Researcher: The target is an Agenet domain-containing protein from Prunus: MGFPRAKAFKEGKRVEVCSREDGFQGSYYGATILQNTGDNKYKVKYNRLVSEDDHSIPLEEVVEGDEIRPLPPLPPPKKTKAGFADGDRVDAFDNDGWWSGIITGKVGCYFGVYFETGHHIGYPERMLRHHMDWRNGEWFFYH

The starting minibinder is: MLTKEEYRELNKSGRLQGPSGDKLSFDDLVKLYIEELRSEYPNISDEEIISKMMSLFKMPRAEAEAFLRKFQ

Computed backbone of the complex, before any changes:
């Protein structure tokens, strides 16, 4: 079953790019829609990636509509309540993007996060968010 | 901030060396845990450490034994 067609994104909308490119699978990079270029493709400007030609300029590129999602509606969990538990699906902020993984445990102020790539890294809570999926125009939270 | 290609190489190599400053490699996370266990439980045995590592990190016994040897 393939992706349903993404809704049209308006110019100026803040989005996340969920690239299918090698080296970016399982990640979400923040961007802004610059232009709907037709054929379910969009020109975006990345928030934190820079151009190869001039590193002082944000990267702009055309991406497929099914590689784009809105910003997730994640109210930040309050630090005085349950944060993250073993087995939680999370995104860890690293390399200027969010990377999908699973909480494996807590040591001191760090949470271990296991990634599909086989990597396992400790992150402080502030670098984590609960993972949500965007499907058929709706948000899903699996807990 | 880096280019997409620079991050592609970091991401593919498993080297999480981007501008995120406050993270630990898994080796350092495991090392920290072993150090905390020894500090909290001065009489803890190697077998107890291995058991706790296996439980917390969901790792096979052989991997826990290797880490314990590494961080003697």

How does it sit?

Modeller: Every structure and binding outcome here is a prediction, and none is a measurement. The binder's first helix lies against target F24, N95 and W99, with binder K4, R8 and K12 pairing with acidic target side chains. The following loop crosses target D94 and pairs backbones with target G122. The second and third helices gather around target V107.

Researcher: The first candidate is L56→F, in the third helix, where leucine only grazes target T104, G105 and V107. Is the predicted effect on affinity positive, negative or null?

Modeller: Strongly positive, and this becomes the working design. F56 rests on target G105 and V107, and binder L32 gains contact with target Y110, although binder G18 loses a hydrogen bond to target N95. Glycine has no side chain, so it probably leaves a flat patch that the larger ring can cover.

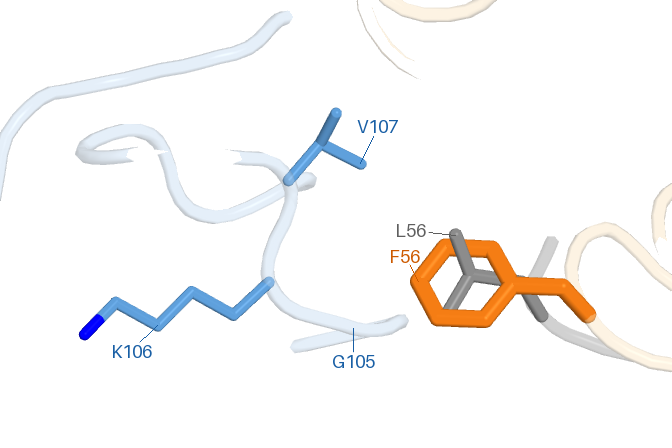
Binder L56→F beside target G105, K106 and V107, with the old side chain gray, the new one orange and target residues blue. Dashes in these pictures mark polar contacts in a single prediction; the description keeps to bonds found in a majority of the models.

Researcher: Binder T3, near the N-terminus, touches target E52 and H55 and hydrogen-bonds to E52. Is T3→I predicted to be beneficial, detrimental or neutral?

Modeller: Detrimental. Isoleucine touches both residues but has no hydroxyl for the hydrogen bond. That loss likely outweighs a few contacts gained elsewhere.

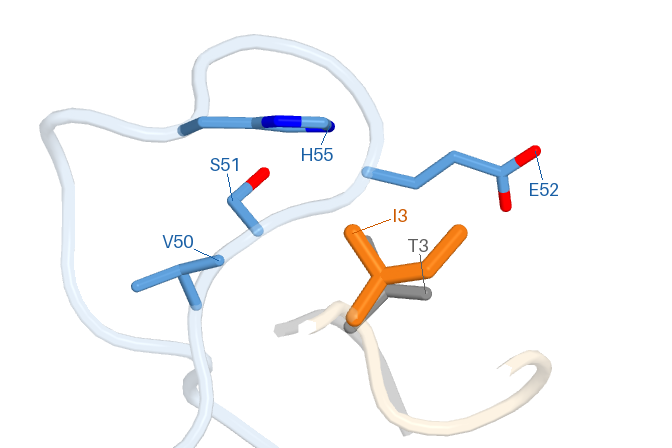
Binder T3→I with target V50, E52 and H55.

Researcher: Binder L2 makes a backbone hydrogen bond with target V50, while K12, in the first helix, touches target G23 and forms a salt bridge with target D22. What do L2→K and K12→E together do to predicted binding?

Modeller: It becomes much weaker. K2 keeps the backbone bond, but E12 retains only the G23 contact. Putting an acid near acidic target D22 is the likelier cause, though this pair cannot settle it.

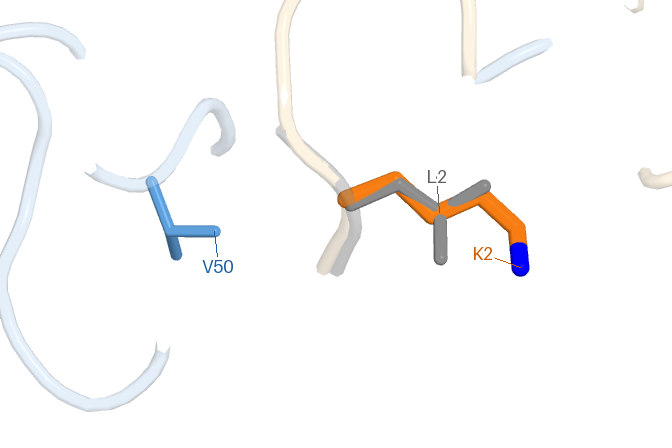
Binder L2→K with target V50.

Researcher: In the binder's central loop, K23 forms a salt bridge with target D94 and lies against target I121 and Y123. Weaker or stronger in the model with K23→R?

Modeller: Neither, so lysine stays. Arginine preserves the bridge and the packing, suggesting that either long, positive side chain serves.

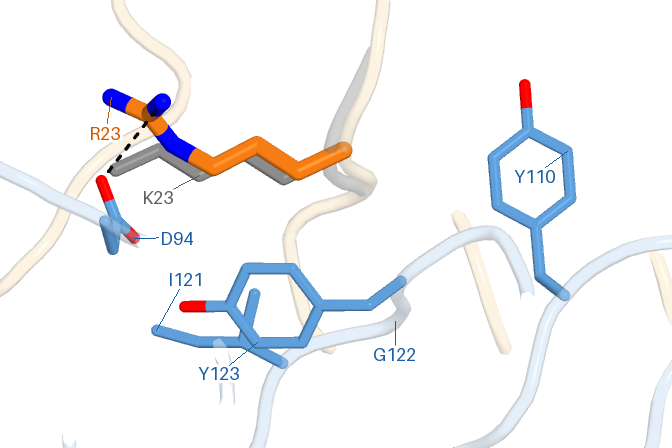
Binder K23→R with target D94, I121 and Y123.

Researcher: Earlier in that loop, binder R15 only brushes target N95, and L16 has no steady contact in the working design. Could R15→F with L16→E cost the binder some predicted grip?

Modeller: No, the grip tightens, and both mutations join the working design. F15 settles against target D94, W99 and F115, while E16 makes no lasting contact. A ring nestling among aromatic side chains is a plausible explanation, but neither mutation is tested alone.

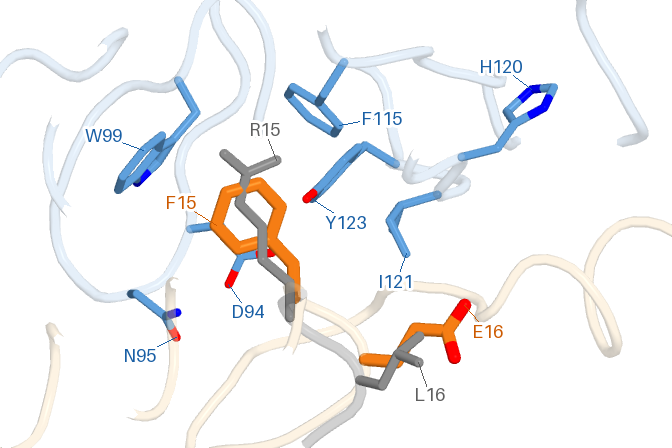
Binder R15→F and L16→E with target D94, W99 and F115.

Researcher: Binder N11 hydrogen-bonds to target N95 and the backbone of target G23, and touches target W99. Binder L24 leans on target Y110 and pairs backbones with target G122. Is the expected effect of N11→D with L24→F positive, negative or null?

Modeller: Strongly negative, and the model finds no reliable placement for the binder. Aspartate lacks asparagine's side-chain hydrogen-bond donor, and phenylalanine may crowd the loop. Without a trustworthy structure, both ideas are conjecture.

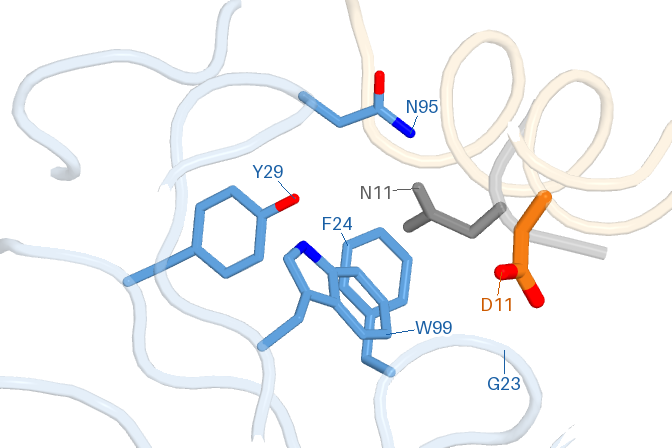
Binder N11→D with target G23, N95 and W99.

Researcher: Binder Y7, in the first helix, contacts target F24, L49, N95 and D96, and hydrogen-bonds to D96. Which label does the prediction give Y7→S: beneficial, detrimental or neutral?

Modeller: Neutral, and tyrosine stays. Serine still touches target F24, and both it and binder N11 gain hydrogen bonds to target Y29. These may compensate for the missing ring.

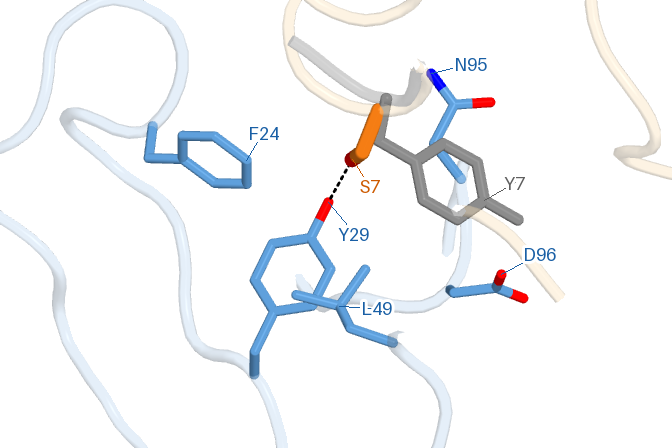
Binder Y7→S with target F24, Y29 and D96.

Researcher: Take L24→V alone, replacing the binder leucine that meets target Y110 and G122. What is the consequence for predicted binding?

Modeller: Essentially none, so it is not kept. Valine retains the Y110 contact and the backbone bond, and also rests against G122. That bond needs no particular side chain, which may be why a smaller one suffices.

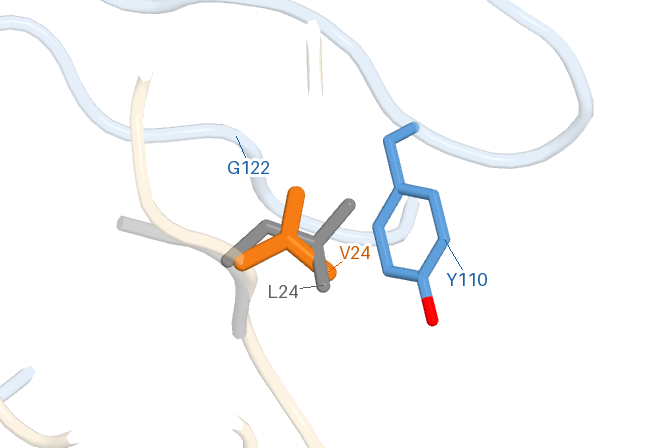
Binder L24→V with target Y110 and G122.

Researcher: Now L2→K returns, at the backbone bond to target V50, alongside D22→Q. That binder loop aspartate only skims target P124, R126 and M127. Is predicted binding weaker or stronger?

Modeller: Neither, and the working design stands. The V50 bond survives, and Q22 remains marginal to the interface. Since K2 is tolerated here, K12→E looks more responsible for the earlier loss, although the surrounding sequence differs.

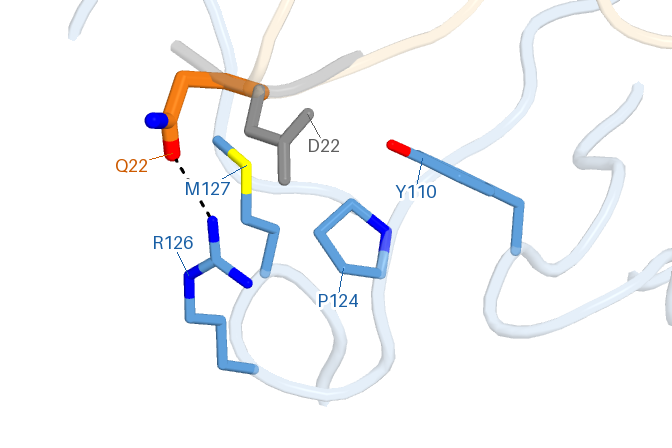
Binder D22→Q with target Y110, P124, R126 and M127.

Researcher: Binder F56 covers target G105 and V107. Could F56→Y cost some grip in the model?

Modeller: Yes, the grip loosens. Tyrosine keeps V107 and hydrogen-bonds to the backbone of target K106, but loses the packing on G105. Accommodating the hydroxyl may shift the ring, and the new bond apparently does not repay that.

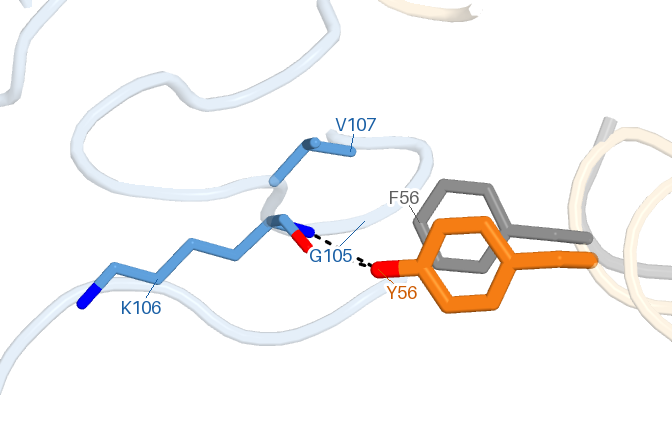
Binder F56→Y with target G105, K106 and V107.

Researcher: Next is K23→P, at the binder lysine that pairs with target D94 and lies along target I121 and Y123. Is the computed effect positive, negative or null?

Modeller: Negative. Proline touches target Y123 and M127 but gives up the salt bridge and the I121 contact. Given that arginine is tolerated, the missing charge and reach probably matter, and proline may also constrain the loop.

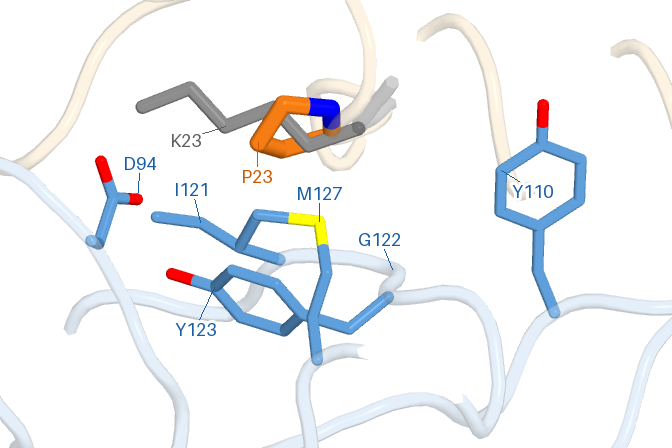
Binder K23→P with target D94, I121, Y123 and M127.

Researcher: Binder E5 touches target E52 and bonds to it through the backbone. Binder L32, in the second helix, sits on target V107 and Y110. Would the model call E5→Y with L32→Y beneficial, detrimental or neutral?

Modeller: Detrimental. Y5 keeps the bond but loses the packing, while Y32 leaves Y110 and scarcely reaches V107. Both rings seem to fit less well, so either could be responsible.

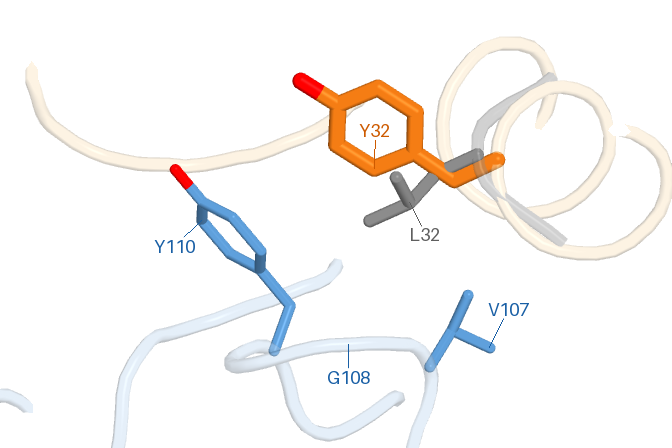
Binder L32→Y with target V107, G108 and Y110.

Researcher: Consider Y7→E with K23→N. The binder tyrosine sits among target F24, L49, N95 and D96, and the lysine bridges to target D94. What happens to expected binding?

Modeller: It becomes weaker. E7 brings negative charge close to target D96, and N23 offers D94 a hydrogen bond instead of a salt bridge. Both changes plausibly suit this acidic surface less well, and their effects cannot be separated.

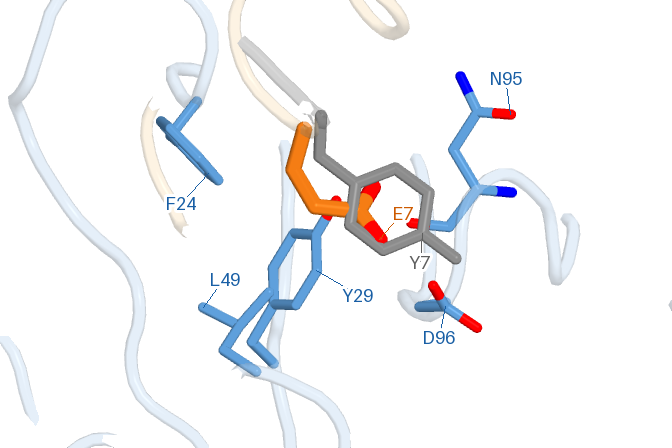
Binder Y7→E with target F24, L49 and D96.

Researcher: In the second helix, binder L29 contacts target V107 and G122, and binder Y33 also contacts V107. Weaker or stronger, by prediction, with L29→Y and Y33→V?

Modeller: Much weaker, and no dependable binding arrangement emerges. Enlarging one side chain while shrinking the other may spoil the fit around V107, but there are no reliable contacts to confirm it.

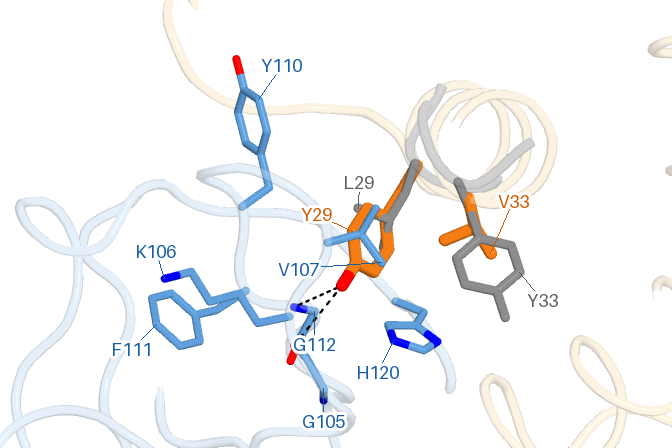
Binder L29→Y and Y33→V with target V107, Y110 and H120.

Researcher: Binder N11 bonds to target G23 and N95, and binder L24 meets target Y110 and G122. Could N11→V with L24→M cost some predicted grip?

Modeller: Yes, it loosens. M24 keeps leucine's contacts, whereas V11 still touches target W99 but loses both hydrogen bonds. Binder K12 also loses its bridge to target D22. That points toward position 11, without isolating it.

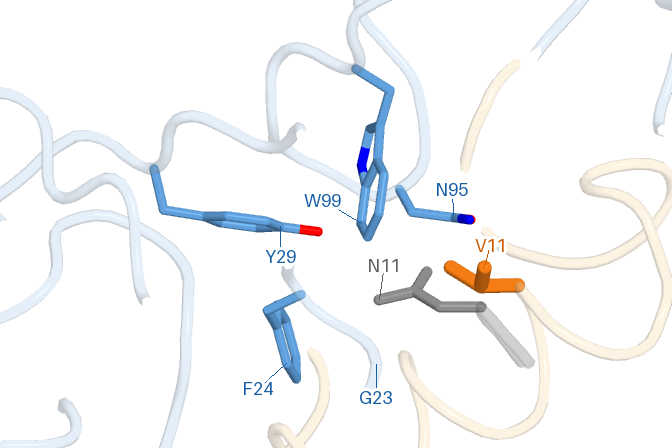
Binder N11→V with target G23, N95 and W99.

Researcher: Now Y7→L with F26→Q. Binder Y7 packs by target F24 and bonds to target D96, while F26, in the second helix, rests on target H120. Is the predicted effect positive, negative or null?

Modeller: Negative. L7 lies against target F24, Y29, N95 and W99, and Q26 adds a hydrogen bond to H120's backbone. However, the D96 bond disappears, as do the links from binder N11 to target N95 and binder K12 to target D22. The first helix may sit less well, though either mutation could contribute.

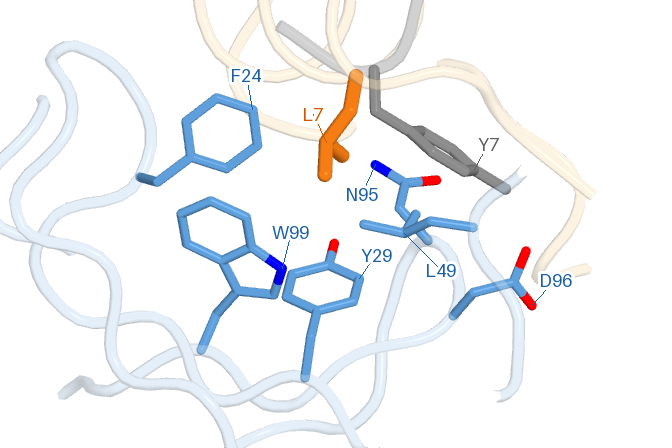
Binder Y7→L with target F24, Y29, N95 and W99.

Researcher: Binder F26 touches target H120, and binder L29 touches target V107 and G122. Is F26→Y with L29→I expected to be beneficial, detrimental or neutral?

Modeller: Severely detrimental. Both keep their partners, and I29 adds target I121, so the contacts do not explain the loss.

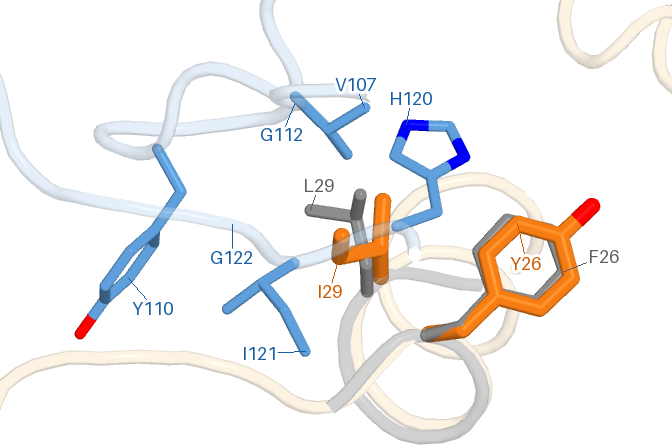
Binder L29→I and F26→Y with target V107, H120, I121 and G122.

Researcher: Which design is best overall?

Modeller: The one carrying L56→F, R15→F and L16→E, which is predicted to bind far better than the start: MLTKEEYRELNKSGFEQGPSGDKLSFDDLVKLYIEELRSEYPNISDEEIISKMMSFFKMPRAEAEAFLRKFQ

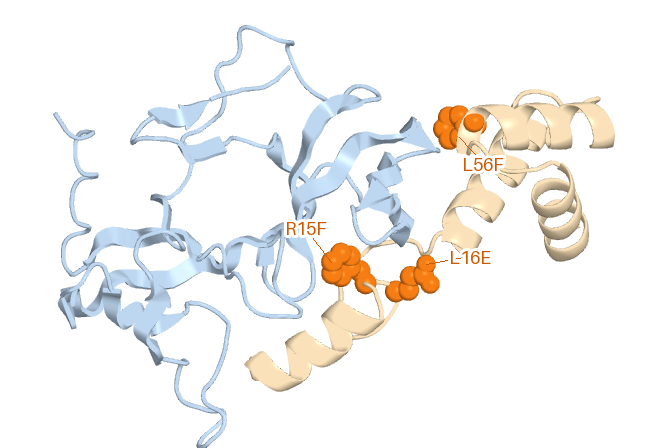
The final complex, with the target pale blue, the binder pale orange and side chains that differ from the start as orange spheres.

Researcher: What does this target want from a binder?

Modeller: The predictions favor rings on two patches: phenylalanine at binder position 56 over target G105 and V107, and probably at 15 against target W99 and F115. They favor retaining binder F26, L29, L32 and Y33 along the surface around target V107 and H120, although that evidence comes from paired mutations.

Polar partners appear to matter too: binder T3 for target E52, binder N11 for target G23 and N95, binder K12 for target D22, and lysine or arginine at binder 23 for target D94. There is some latitude, with serine tolerated at binder 7 and valine at 24.

The predictions argue against acids facing the target's acidic loops, proline at binder 23, tyrosine at binder 56, and hydrophobic replacements for the hydrogen-bonding side chains at binder 3 and, less certainly, 11.